The target was a nitroreductase family deazaflavin-dependent oxidoreductase from Nocardioides sp.

Target sequence: MGTDSVCYLTTTGRRSGRPHRIEIWFLERGDAVYLFSGGGERSDWVRNLQREPHVDLELPGRPSQRYSASVVKDADDGLRREMDVKYYATDPGEHITEWARDSTVVRLTPLA

Starting nanobody (VHH), numbered sequentially along the chain: QVQLQESGGGLVQPGGSLRLSCAASGDVSSIYLMGWYRQSPGKQRELVATIFSKGSTNHVYSVKGRFTISRENAKNAWYLQMNSLKPEDTGVYYCHALLESDSLSWGQGTQVTVSS

Predicted complex (target, then binder):
Amino acid sequence: MGTDSVCYLTTTGRRSGRPHRIEIWFLERGDAVYLFSGGGERSDWVRNLQREPHVDLELPGRPSQRYSASVVKDADDGLRREMDVKYYATDPGEHITEWARDSTVVRLTPLA
Amino acid sequence: QVQLQESGGGLVQPGGSLRLSCAASGDVSSIYLMGWYRQSPGKQRELVATIFSKGSTNHVYSVKGRFTISRENAKNAWYLQMNSLKPEDTGVYYCHALLESDSLSWGQGTQVTVSS
């Protein structure tokens, strides 16, 4: 858990045009990376990437890379449970936490 | 911006109890959830328990039945009641907040030592 605890996302400020870097939790699946926002579309980083979806992401121990970001409309319960298990150590069979259930999900795919 | 301050740590014998407190100040209305983490020397920080602003709680398996996270809304304070303490519970305990902005906030930690 601790070695995979945070990544750093850089979005383009929707008003300033300047880089906006945040520390945030993440889940990797294959080449895709998933981020959860409890604030949803009220959060600056979500609003920024909706205007400019090309973002930089620095995963633990790896150099920053360019990704394309999109809000996931219908993220399934399986994805939400994996994120819950990673950060809140929920047991199998427990219902999804309010955070995992209600968060806006953003998918990042590498630009190649 | 939220500031977190832990208190209540100390030295206790195995089987004993401690109650940790976390006082929050600043923009406390932005707190989405609070958690307690712990770190033993030479190990990584690990989750212990979480509580959401609406009151639901989660505890990791190793502390279920022994530890209880709770909140006192009137004081903007969160607690970790630790019963039946074991030497393996020894570590620095950190209060942690996830804000609605998705920012992470950490306290400075309070030492818990379980030893005869």

All structures and outcomes described here were computed, and none was measured in an experiment.

E100K+S101Y+D102Y, in the nanobody's CDR3, gave a poorer predicted binder than the starting sequence. Binder Asp102 had hydrogen-bonded to target Ser37, Ser43, Trp45 and the Gly38 backbone, while binder Glu100 made a backbone-to-backbone hydrogen bond with target Gly39. The variant could not be placed reliably on the target. Losing the aspartate's polar network was a plausible cause, although the three changes were not separated.

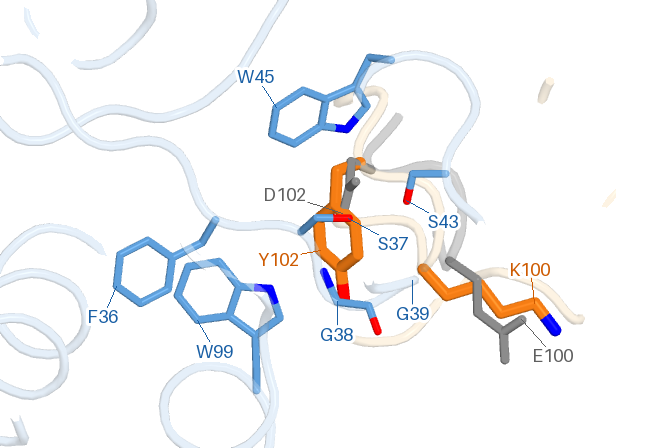
D102Y and E100K near target Ser37, Gly38, Gly39, Ser43 and Trp45, with old side chains in gray, new ones in orange and target residues in blue. Here and below, any dashes link polar atoms that lie close in one sampled model; the text goes by what most predictions agree on, which may be fewer bonds.

With L33M+S101R+D102R, computed binding went down, and the binding mode was uncertain. Leu33 in CDR1 had rested against target Tyr88 and Trp99, whereas binder Ser101 only grazed target Ser43 and Trp45. Arginine at 102 replaced a compact hydrogen-bond acceptor with a long, positive donor, probably a poor match for the groups that had engaged the aspartate.

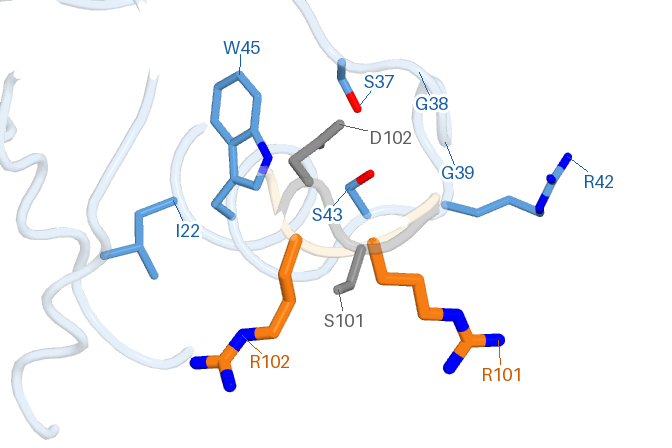
D102R and S101R near target Ser37, Gly38, Arg42, Ser43 and Trp45.

L98G left predicted affinity essentially unchanged and was not kept. Removing this CDR3 side chain ended its packing against target Trp99, and binder Asp102 lost its bond to target Ser43. New contacts may have compensated: binder Asn58 hydrogen-bonded to the target Tyr88 backbone, and binder Glu100 formed a salt bridge with target Arg42.

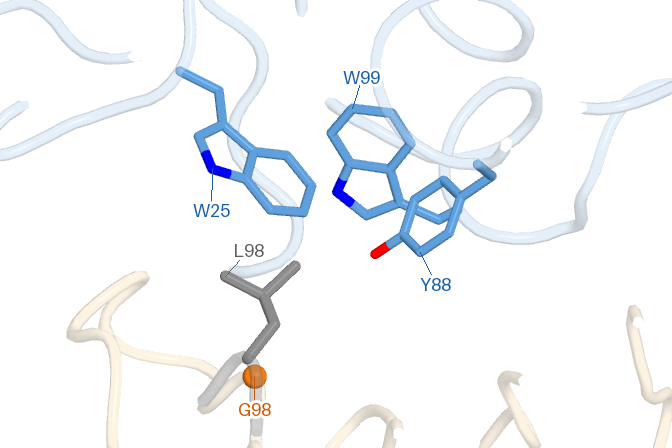
L98G with target Trp25, Tyr88 and Trp99.

Predicted affinity decreased with F52H+L98W+S101T, for which no dependable complex emerged. Phe52 in CDR2 had lain against target Thr97, Glu98 and Trp99. A more polar ring there, or a bulky tryptophan in place of binder Leu98, could have disturbed the packing around target Trp99, but no single change could be blamed.

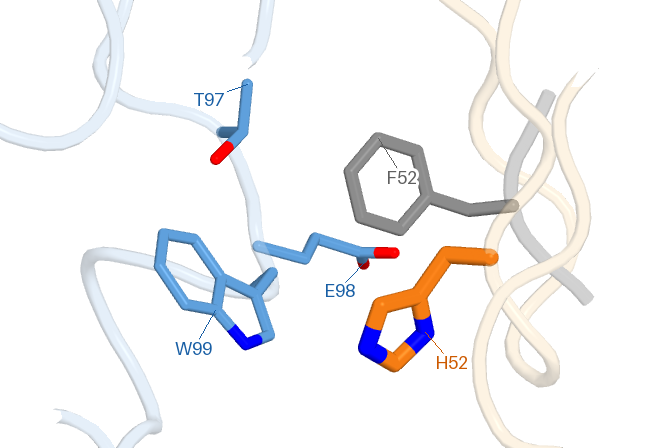
F52H with target Thr97, Glu98 and Trp99.

E100F made no appreciable difference to computed binding, and the starting design remained the parent sequence. Phenylalanine kept the hydrogen bond to target Gly39, as expected for a bond between two backbones.

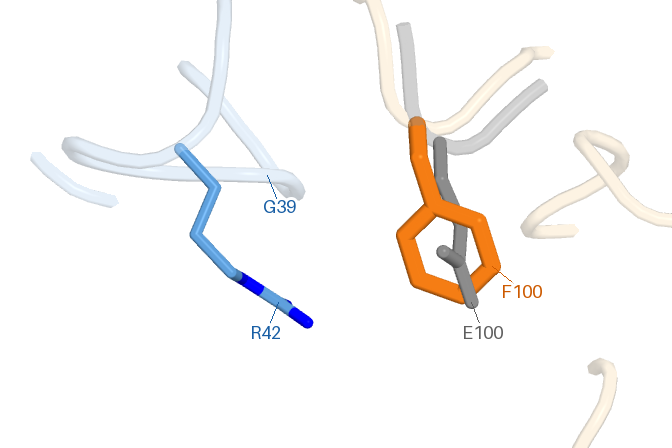
E100F with target Gly39 and Arg42.

V28I+L33S+E100F was a much better predicted binder and became the parent sequence. Binder Ser33 hydrogen-bonded to target Tyr88 where leucine had only packed, and binder Phe100 added packing against target Gly39. New packing also appeared between binder Tyr32 and target Gly38, binder Phe52 and target Tyr88, and binder Leu98 and target Trp25. A smaller residue at 33 may have let its neighbors settle closer. Position 28 in CDR1 made no stable contact before or after, but its contribution was not isolated.

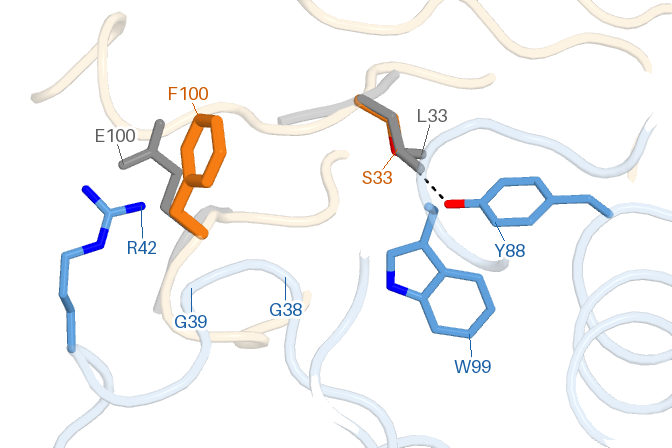
E100F and L33S with target Gly38, Gly39, Arg42, Tyr88 and Trp99.

The reversion F100E had about the same predicted affinity as the parent sequence, which kept Phe100. Glutamate preserved the backbone bond to target Gly39 and exchanged the ring's packing for a salt bridge with target Arg42 and a bond from its own backbone to target Ser43. The preceding gain therefore appeared to come from L33S, V28I or both.

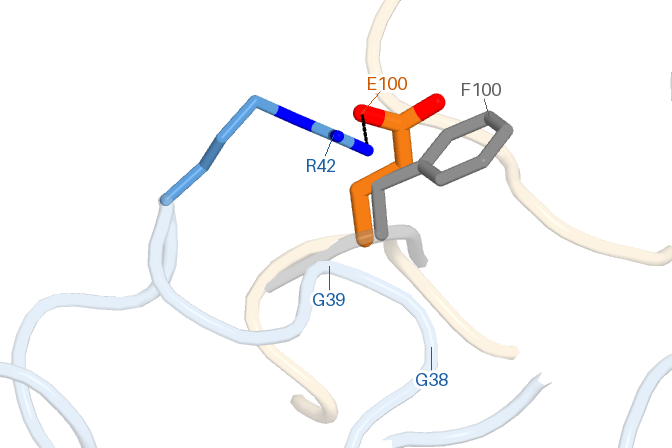
F100E with target Gly38, Gly39 and Arg42.

Computed binding fell sharply with Y32F+L98F+D102F, and the model found no trustworthy arrangement of the two chains. Tyr32 in CDR1 had hydrogen-bonded to the backbone of target Glu98 and Trp99. Phenylalanine could offer neither that hydroxyl nor the carboxylate of binder Asp102, and it added bulk at 98, beside target Trp25 and Trp99. Any of these could have contributed.

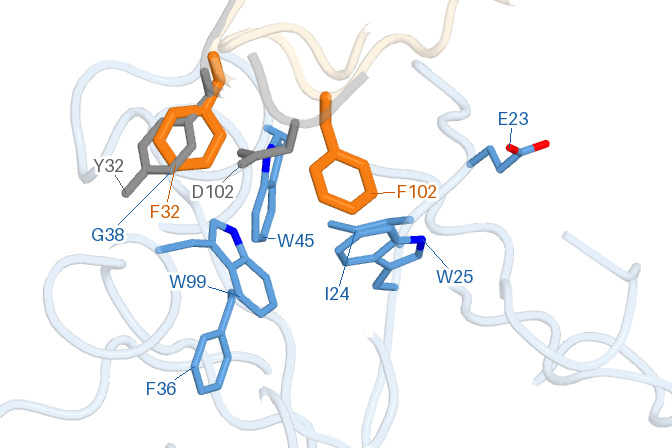
D102F and Y32F with target Ile24, Trp25, Gly38, Trp45 and Trp99.

Y32S+S33I+F52W was a far poorer predicted binder, with an unresolved binding mode. It removed the ring that lay against target Gly38 and Trp99, eliminated the hydroxyl that bonded to target Tyr88, and enlarged the ring beside target Tyr88, Thr97 and Glu98. Together, these changes probably spoiled the fit of CDR1 and CDR2.

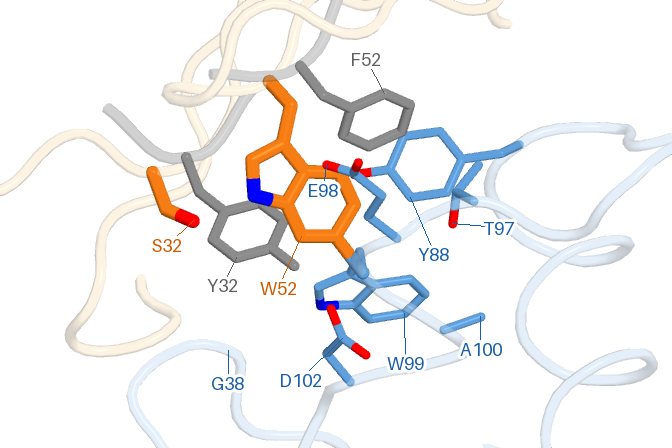
F52W and Y32S with target Gly38, Tyr88, Thr97, Glu98 and Trp99.

For Y32S+S33D+N58L, predicted affinity decreased. Binder Ser32 made no lasting contact, and binder Asp33 only brushed target Tyr88 and Trp99. Leu58 in CDR2 lacked the amide with which asparagine had bonded to the target Tyr88 backbone. In the framework, Lys64 lost its salt bridges with target Asp91 and Glu94, and Arg45 lost contact with target Met1. New bonds from the backbone of binder Ser53 and Lys54 to target Glu98 apparently did not make up the deficit.

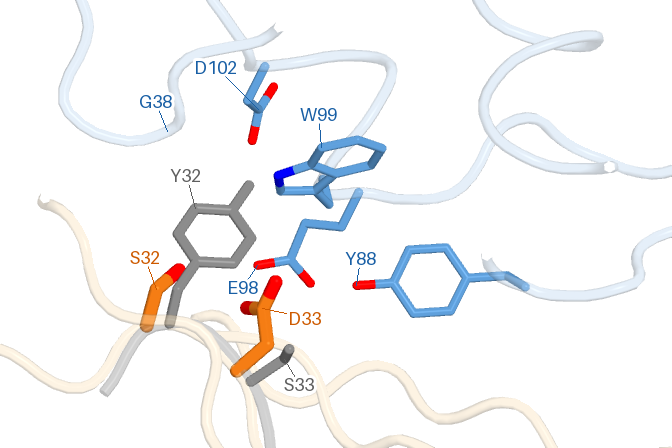
Y32S and S33D with target Gly38, Tyr88, Glu98 and Trp99.

D102Y alone lowered computed binding substantially. The tyrosine packed against target Ile24, Trp25 and Trp45 and bonded to the Trp25 backbone, but the aspartate's hydrogen bonds to target Ser37, Gly38 and Trp45 were gone. Binder Phe100 traded its backbone bond with target Gly39 for one with Ser43, and the contacts of binder Ser33 with target Tyr88 and binder Arg45 with target Met1 were lost. This suggested that the small carboxylate anchored CDR3, consistent with the poorer outcome of every variant that replaced it.

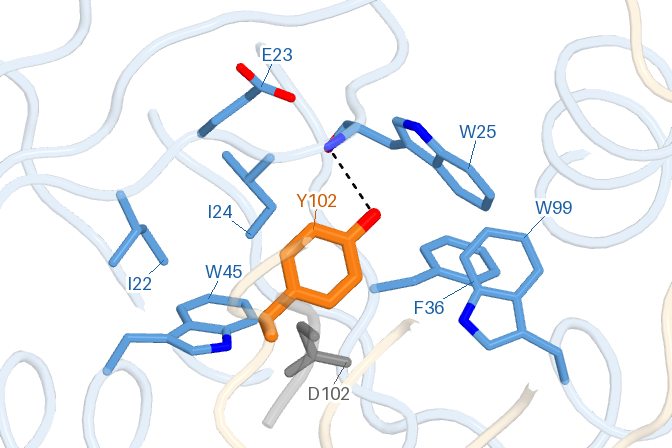
D102Y with target Ile24, Trp25, Phe36 and Trp45.

S33T yielded a poorer predicted binder. Threonine kept the hydrogen bond to target Tyr88, and binder Ser53 and Lys54 gained bonds to target Glu98, so the contacts did not explain the decline. The extra methyl group may have been awkward in a confined space.

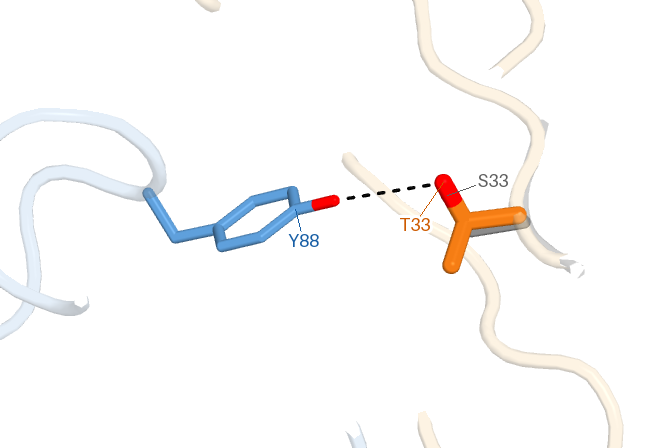
S33T with target Tyr88.

When Y32F was made on its own, predicted affinity went down. The ring still lay against target Trp99, but it lost the packing with target Gly38 and the hydrogen bonds to the Glu98 and Trp99 backbone. Since only a hydroxyl had been removed, that group probably helped hold the ring in place.

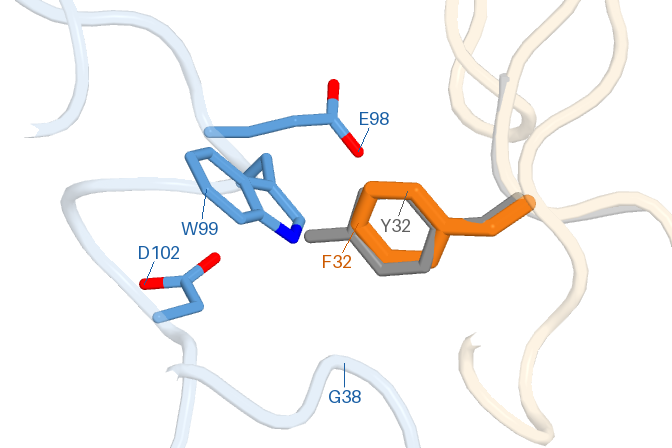
Y32F with target Gly38, Glu98 and Trp99.

K54S+S56T+L104V reduced computed binding. The CDR2 changes looked benign: Ser54 bonded to target Glu98 and removed a positive charge near target Arg101, while Thr56 retained serine's bond to Glu98. In CDR3, however, the shorter Val104 scarcely reached target Trp25, against which leucine had packed. The bond from binder Ser33 to target Tyr88 and the salt bridge from binder Lys64 to target Asp91 also disappeared. The shortening was a possible cause, though it was not tested alone.

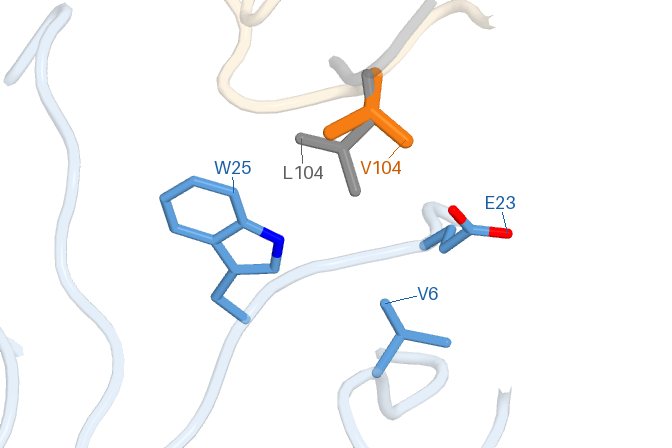
L104V with target Val6, Glu23 and Trp25.

Predicted affinity dropped steeply with F52Y. Tyrosine remained against target Thr97 and Glu98 but no longer packed with Tyr88, and binder Leu98 lost contact with target Trp25. The added hydroxyl found no hydrogen-bond partner on the target and may have displaced the ring from a closely fitted site.

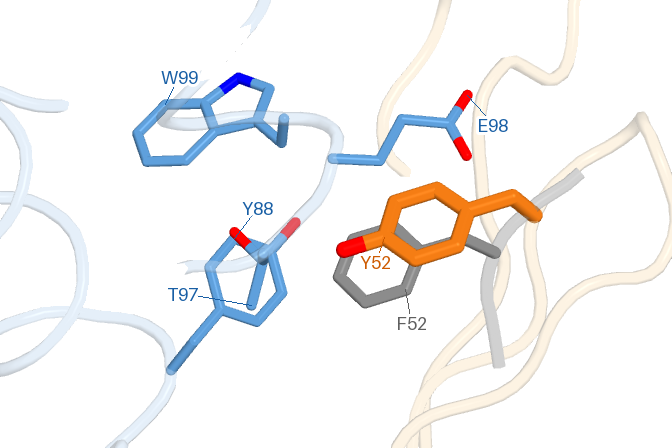
F52Y with target Tyr88, Thr97, Glu98 and Trp99.

H96L increased predicted affinity and was retained. Histidine at this CDR3 position had packed against target Trp25, whereas leucine made only glancing contact. Binder Ser33 also lost its bond to target Tyr88, and binder Leu98 its packing with Trp25. These contacts did not account for the gain, though a nonpolar side chain may have been easier to bury here.

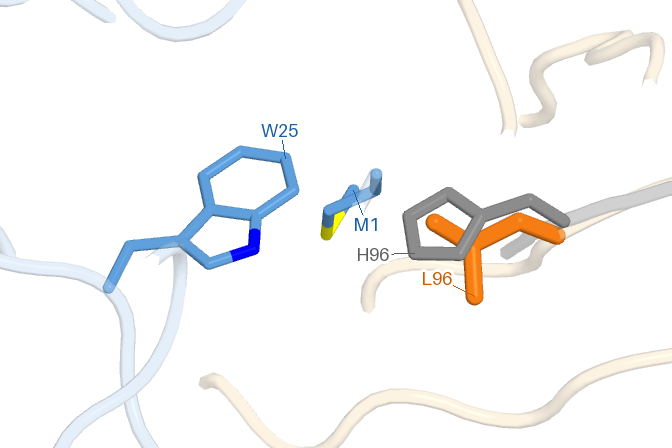
H96L with target Met1 and Trp25.

The best design overall carried V28I+L33S+H96L+E100F. It was a far better predicted binder than the starting nanobody, and its interface was modelled with confidence.

Final sequence: QVQLQESGGGLVQPGGSLRLSCAASGDISSIYSMGWYRQSPGKQRELVATIFSKGSTNHVYSVKGRFTISRENAKNAWYLQMNSLKPEDTGVYYCLALLFSDSLSWGQGTQVTVSS

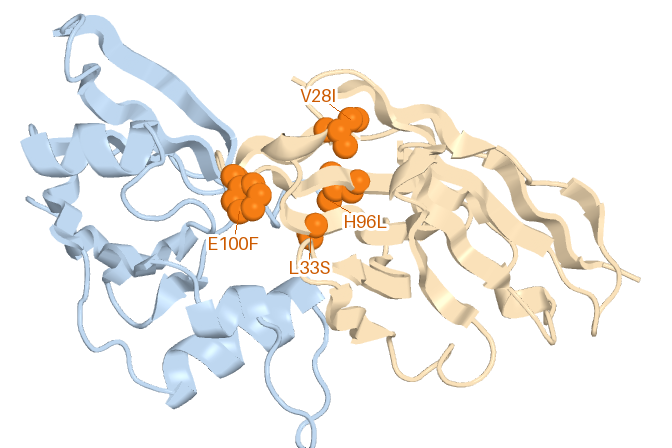
The final complex, with the target in pale blue, the binder in pale orange and side chains that differ from the start as orange spheres.

Overall, the predictions favored aspartate at binder position 102, bonded to target Ser37, Gly38 and Trp45, together with closely fitted rings around target Tyr88 and Thr97 to Trp99: tyrosine at binder position 32 and phenylalanine at 52. Serine was preferred at 33, perhaps for its small size, since its hydrogen bond proved dispensable. Leucine was favored over histidine at 96. Position 100 bonded to target Gly39 through its backbone and accepted glutamate or phenylalanine. Supporting contacts, not tested individually, came from binder Ser56 with target Glu98, Asn58 with the target Tyr88 backbone, Lys64 with target Asp91 and Glu94, and Leu104 with target Trp25. The predictions argued against bulky replacements for binder Asp102, removing the hydroxyl at 32, adding one at 52, and enlarging Ser33 even to threonine.